User: The surface this antibody Fv covers is an acidic helix on a dynein light chain from Echinostomatoidea, with a hydrophobic patch beside the charges and loops nearby.
Target sequence: MDETSAVVQGCTMSDEMLEDAVFTAAEAMEKFEQNRDVATYIKREFDRKHSETWHCIVGRDYGSFISHEAEHFVDFKSGDRAVLLYRTC
Starting Fv: VH: QVQLVQSGAEVKKPGSSVKVSCKASGGSSIILGDSWVRQAPGQGLEWMGGIRRLLGLRNYAQKFQGRVTITADESTSTAYMELSSLRSEDTAVYYCARRYYDYEHGRRGAVWGQGTMVTVSS VL: QSVLTQPPSVSGAPGQRVTISCTGGNSNIEKWEPVHWYQQLPGAAPKLLIYGYNPDNSGVPDRFSGSQSGTSASLAITGLQADDEADYYCQSGGRKTKDAFFGGGTQLTVL

The predicted pose of the binder on its target:
Amino acid sequence: MDETSAVVQGCTMSDEMLEDAVFTAAEAMEKFEQNRDVATYIKREFDRKHSETWHCIVGRDYGSFISHEAEHFVDFKSGDRAVLLYRTC
Amino acid sequence: QVQLVQSGAEVKKPGSSVKVSCKASGGSSIILGDSWVRQAPGQGLEWMGGIRRLLGLRNYAQKFQGRVTITADESTSTAYMELSSLRSEDTAVYYCARRYYDYEHGRRGAVWGQGTMVTVSS
Amino acid sequence: QSVLTQPPSVSGAPGQRVTISCTGGNSNIEKWEPVHWYQQLPGAAPKLLIYGYNPDNSGVPDRFSGSQSGTSASLAITGLQADDEADYYCQSGGRKTKDAFFGGGTQLTVL
């Protein structure tokens, strides 16, 4: 609880938004075991805090290539799971 | 509660270097970043540079690029700022500041050191 | 010259409301780049007053509030008190450069 472990793979968002993403993911992973539920939690929190429309993918082994709104993208590892979070429109 | 204690005042000659320390103690908050800010007598605050902890990156204001080095020693919870090629206009109070995340209240905060007076005179 | 522009001074009588503006160029204050406010009492180190990203600022009376729209931000102080006499600085940053910038500071006088 005292320390969030995250390795940033790519990021174009502000530092505060990046910090929010990491902390929200840590909270979601504490509350939920299923990756779908983790991703849902993160997406909903970001829609609420940072205006719609956000998309989130959580998993251990996947490839991705997406288009996103400028400066609204982060890809990071939290423990053994990757989190992809980005905004469109 | 995090506290930042800085090293003592220094008097330096032009052309020399100064290294100011900033030791953190207490607190269970997550460290988000450290910044160094100076204030010349009678003047406003001027950001010099900082460390962004989640990215592991250092950034320096363009004005100080090439003259300032910001480092940290995790084992002693101490950050350092070194400014080289000192000039009289570098006379100022130098502050360290830390941004943190307070898990207890679910919010961000910042704390400043007491300041270190650096006087550059011949 | 400061990248963020603040009025050099403002004044008000006890009990009144004052505002301090903070205006940047197109790239310094954006709709999602937060603006933070610091109070510096005479002879003291600066202290965080308003953290622009989060509305809850521990240890700060409700009579201090920050707002931000477009390329400008404002600090409002209601119920002005003698103890509010201080210098106030805004701070923001560049999204691409990740540099931080302070405003030039505003000296608040309580008449």
How do they meet?

Expert: All structures and changes in binding here are computed, not measured. Numbering runs sequentially along each chain, and heavy-chain and light-chain always refer to the antibody. Its basic residues face target Asp15 and Glu19, heavy-chain hydrophobic residues cover target Leu18 and Phe23, and light-chain residues surround target Glu16.

User: Compared with the starting design, does heavy-chain G56R improve predicted binding?

Expert: Yes, greatly, and this mutant becomes the incumbent. In CDR-H2, Gly56 has no lasting contact and Arg56 only grazes target Ser5. However, the Fv repositions, and heavy-chain Arg52 trades its salt bridge with target Asp15 for one with Glu19. The gain probably comes from this rearrangement.

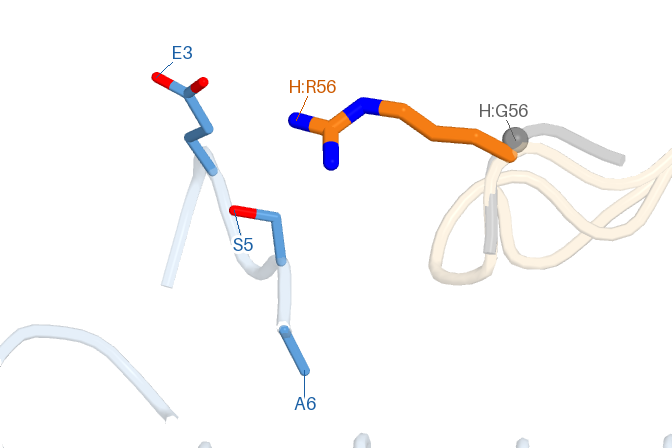
Heavy-chain G56R near target Glu3, Ser5 and Ala6, with the old side chain gray, the new one orange and target residues blue. Here and below, any dashes link polar atoms that lie close in one sampled model; a bond that most other predictions lack is treated as absent in the text.

User: Would light-chain R95L be worth keeping?

Expert: No, predicted binding declines. Arg95 in CDR-L3 forms a salt bridge with target Glu71 and a hydrogen bond with His72. Leucine rests against target Ser14 and Glu71 but can make neither bond, and the Fv moves. This acidic loop seems to prefer a positive partner.

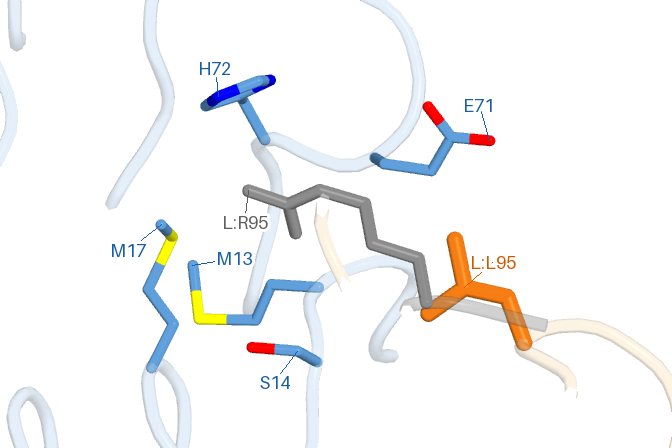
Light-chain R95L among target Met13, Ser14, Met17, Glu71 and His72.

User: Up, down or flat after heavy-chain R52N+R108S?

Expert: Sharply down in the prediction. Arg52 pairs with target Glu19, and Arg108 in CDR-H3 with Asp20. Asn52 offers only a hydrogen bond to target Asp15, while Ser108 loses contact. Removing positive charge opposite an acidic helix is the likely cost, though the mutations' shares cannot be separated.

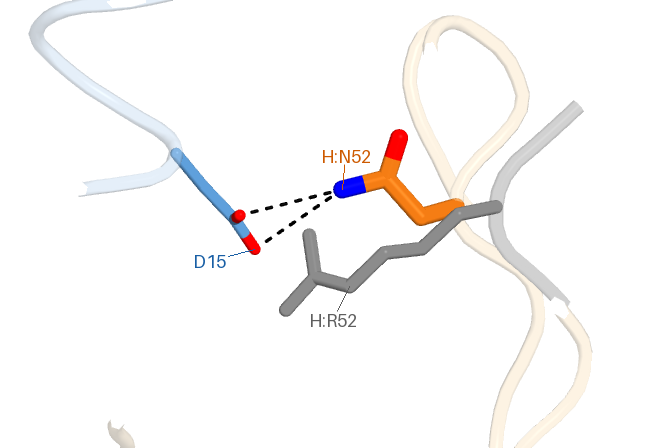
Heavy-chain R52N beside target Asp15.

User: Would you expect light-chain P34S+K98R to help the Fv engage?

Expert: Yes, it is predicted to help, and both mutations join the incumbent. Pro34 in CDR-L1 merely brushes target Glu16, whereas Ser34 hydrogen-bonds to it through both side chain and backbone; proline has no amide hydrogen to donate. In CDR-L3, Arg98 retains the lysine's salt bridge with target Asp15. The new bonds are suggestive, but neither mutation is tested alone.

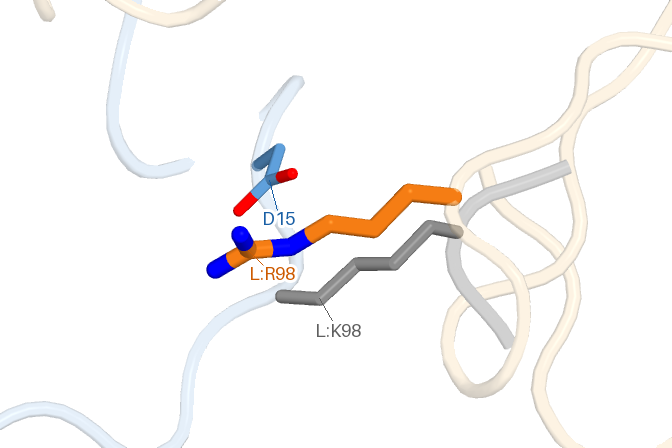
Light-chain K98R beside target Asp15.

User: Is heavy-chain R99K favourable or unfavourable?

Expert: Unfavourable, as modelled. Arg99 in CDR-H3 forms a salt bridge with target Glu19, which lysine fails to hold in this mutant. The charge is unchanged, so arginine's longer reach and broader hydrogen-bonding group may matter.

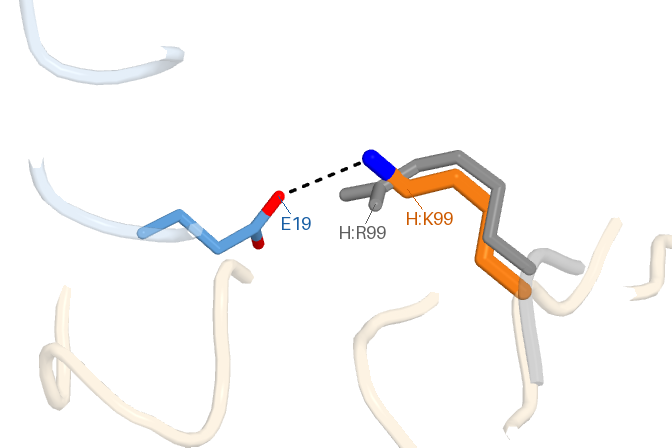
Heavy-chain R99K beside target Glu19.

User: Does heavy-chain Y101L improve on the incumbent?

Expert: No, predicted binding falls steeply. Tyr101 in CDR-H3 lies against target Phe23 and hydrogen-bonds to Glu27. Leucine keeps the Phe23 contact but loses the bond, and the Fv settles differently. Either the ring or the hydroxyl could be what is missed.

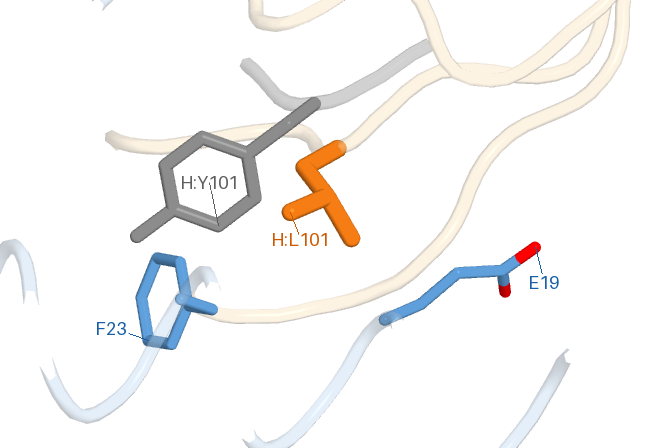
Heavy-chain Y101L near target Glu19 and Phe23.

User: Would heavy-chain R99W be worth adopting?

Expert: No, computed binding is much weaker. Tryptophan gives up the arginine's salt bridge with target Glu19 and finds no replacement contact. The bond from heavy-chain Tyr101 to target Glu27 also disappears. A bulky neutral ring appears ill suited to facing this carboxylate.

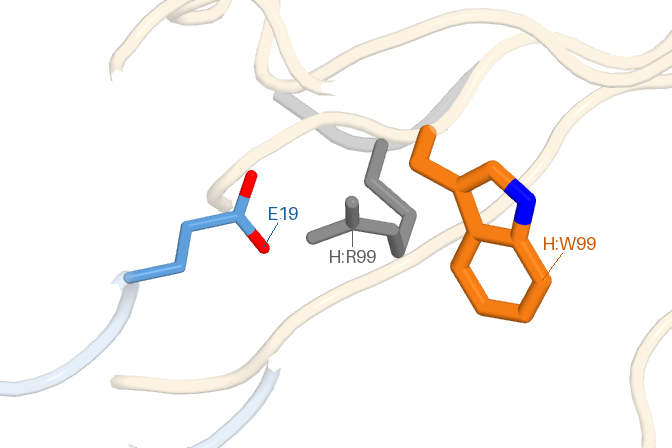
Heavy-chain R99W beside target Glu19.

User: Which way does binding go with heavy-chain Y101F?

Expert: Far down, by prediction. Phenylalanine still meets target Phe23 but cannot hydrogen-bond to Glu27. The Fv moves, and heavy-chain Arg52 returns from target Glu19 to Asp15. Since leucine and phenylalanine both fare badly, the tyrosine hydroxyl looks important.

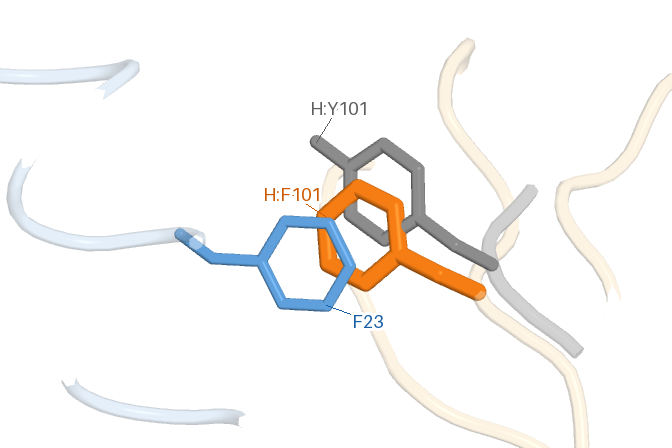
Heavy-chain Y101F beside target Phe23.

User: Should heavy-chain L32W+L55S help engagement?

Expert: No, it is expected to hinder it. In CDR-H1, Leu32 touches target Phe23, and Trp32 extends this to Asp15, Leu18 and Glu19. But Ser55 in CDR-H2 abandons the leucine's contacts with target Leu18, Glu19 and Val22. The Fv repositions and loses the salt bridge from heavy-chain Arg52 to Glu19. Either mutation could be responsible.

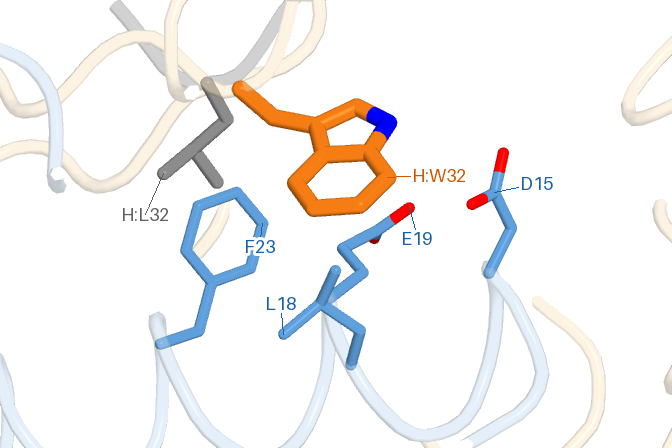
Heavy-chain L32W among target Asp15, Leu18, Glu19 and Phe23.

User: How would you class heavy-chain R99K + light-chain H36Y?

Expert: As unfavourable for predicted binding. Here Lys99 does keep the salt bridge with target Glu19, and Tyr36 in CDR-L1 hydrogen-bonds to Glu16 as histidine does. Light-chain Ser34, though, loses its backbone bond to Glu16. R99K also declines alone, so a broken bridge may not be its whole problem, and the tyrosine's own effect is unclear.

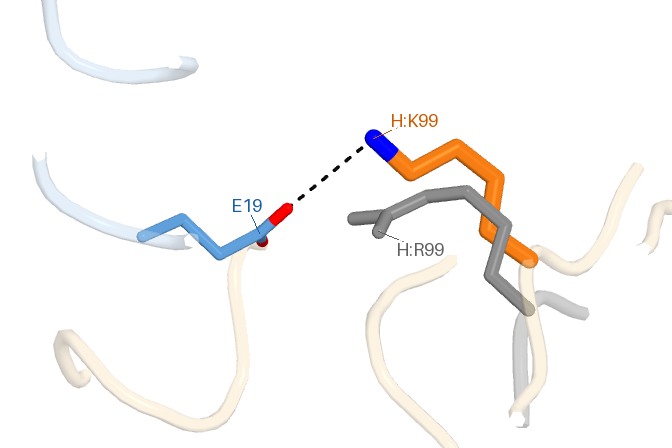
Heavy-chain R99K beside target Glu19.

User: Does light-chain E33V bind better than the incumbent?

Expert: No, it is predicted to be on a par, so the incumbent stays. Glu33 in CDR-L1 touches target Ser14 and hydrogen-bonds to the backbone of Glu16, but sits near that residue's negative charge. Valine only skims Ser14. Relieved repulsion may offset the lost bonding.

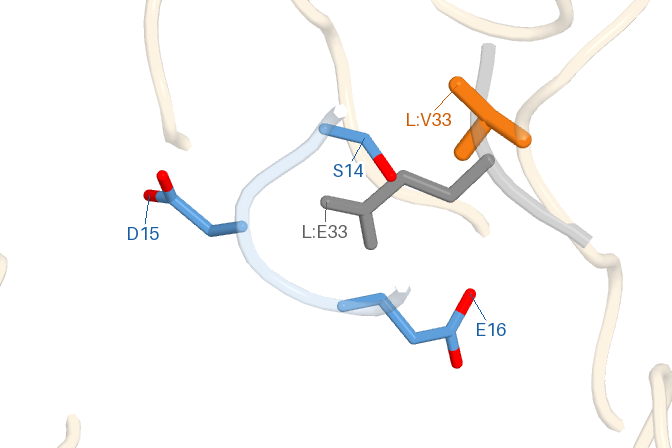
Light-chain E33V near target Ser14, Asp15 and Glu16.

User: Is light-chain D56S+R98V worth keeping?

Expert: No, modelled binding drops heavily. Asp56 in CDR-L2 lightly contacts target Arg48, and Arg98 forms a salt bridge with Asp15. Neither replacement holds a contact, and the Fv changes position. The lost bridge is the likelier cause, but the pair does not establish that.

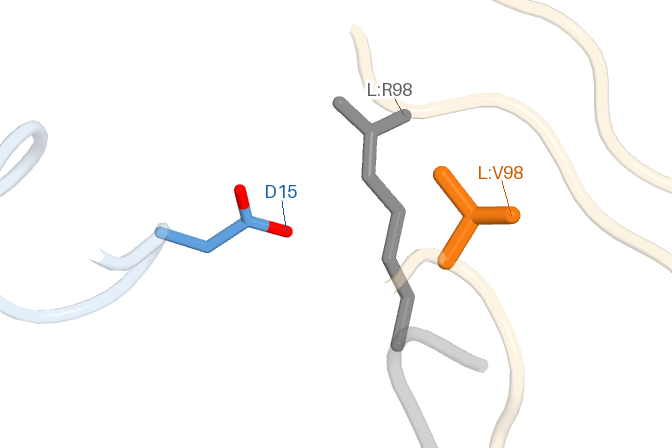
Light-chain R98V beside target Asp15.

User: Up, down or flat with light-chain Y53G?

Expert: Down by a wide predicted margin. Tyr53 in CDR-L2 spans target Glu16, Asp20, Lys49 and His50. Glycine has no side chain to fill that space, and the Fv moves. The ring probably braces the antibody across these neighbouring helices.

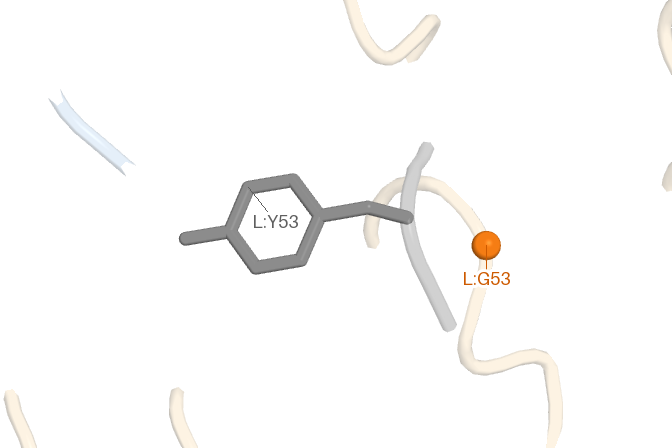
Light-chain Y53G, with no target residue close enough to be drawn.

User: Would you expect heavy-chain Y103K to aid engagement?

Expert: Yes, the prediction says it should, and it enters the incumbent. Tyr103 in CDR-H3 has no stable contact at this stage, while lysine forms a salt bridge with target Glu30. An idle position seems to recruit another of the target's acidic residues.

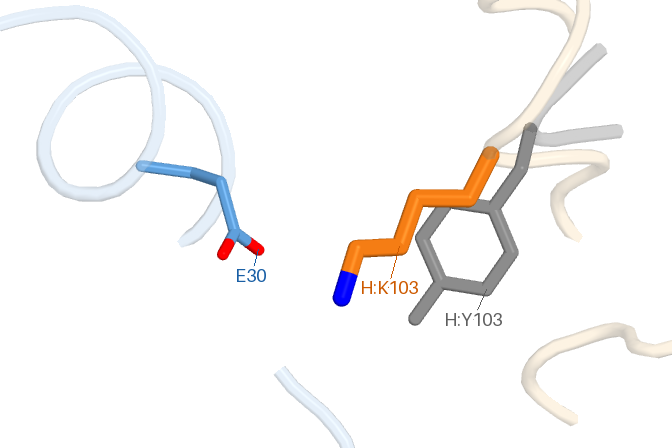
Heavy-chain Y103K beside target Glu30.

User: Is heavy-chain L55Y favourable or unfavourable?

Expert: Strongly unfavourable in the prediction. Leu55 nestles against target Asp15, Leu18, Glu19 and Val22. Tyrosine keeps Leu18 and reaches Val8, but loses the rest as the Fv repositions. The larger ring probably fits poorly against the helix.

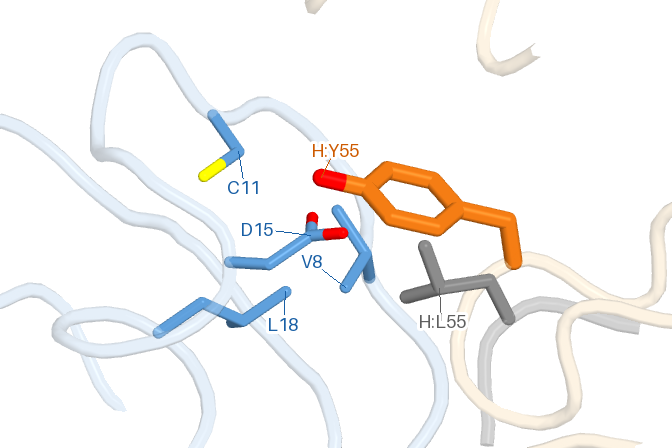
Heavy-chain L55Y among target Val8, Cys11, Asp15 and Leu18.

User: Does light-chain H36D improve binding over the incumbent?

Expert: No, predicted binding declines. His36 hydrogen-bonds to target Glu16, and aspartate replaces that bond with a nearby negative charge, which presumably repels the glutamate.

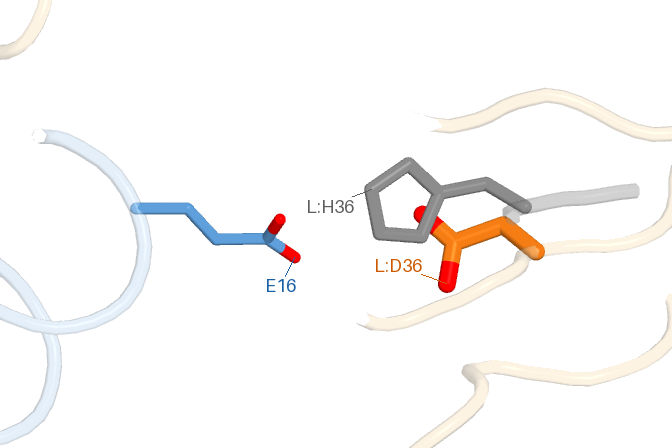
Light-chain H36D beside target Glu16.

User: Which design is best overall?

Expert: The one carrying heavy-chain G56R+Y103K and light-chain P34S+K98R. It is predicted to bind far better than the start, with a confidently modelled interface.
Final Fv: VH: QVQLVQSGAEVKKPGSSVKVSCKASGGSSIILGDSWVRQAPGQGLEWMGGIRRLLRLRNYAQKFQGRVTITADESTSTAYMELSSLRSEDTAVYYCARRYYDKEHGRRGAVWGQGTMVTVSS VL: QSVLTQPPSVSGAPGQRVTISCTGGNSNIEKWESVHWYQQLPGAAPKLLIYGYNPDNSGVPDRFSGSQSGTSASLAITGLQADDEADYYCQSGGRKTRDAFFGGGTQLTVL

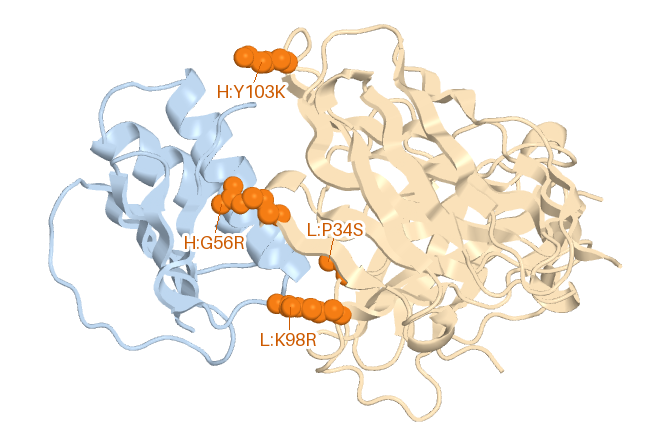
The final complex, with the target pale blue, the binder pale orange and side chains that differ from the start as orange spheres.

User: What does this target want from a binder?

Expert: The predictions favour positive side chains facing its acidic residues: heavy-chain Arg52 and Arg99 at Glu19, Arg108 at Asp20 and Lys103 at Glu30, plus light-chain Arg98 at Asp15 and Arg95 at Glu71. Heavy-chain Arg56 seems to help indirectly, through the Fv's placement. Target Glu16 suits hydrogen-bond donors such as light-chain Ser34 and His36.

They also favour heavy-chain Leu55 against target Leu18 and Val22, and light-chain Tyr53 reaching across to His50. Heavy-chain Tyr101 is preferred at target Phe23, although its bond to Glu27 is not seen in the final model.

Avoid removing those positive charges, placing aspartate at light-chain position 36 or enlarging heavy-chain Leu55 to tyrosine. Even conservative mutations, such as heavy-chain R99K and Y101F, weaken predicted binding.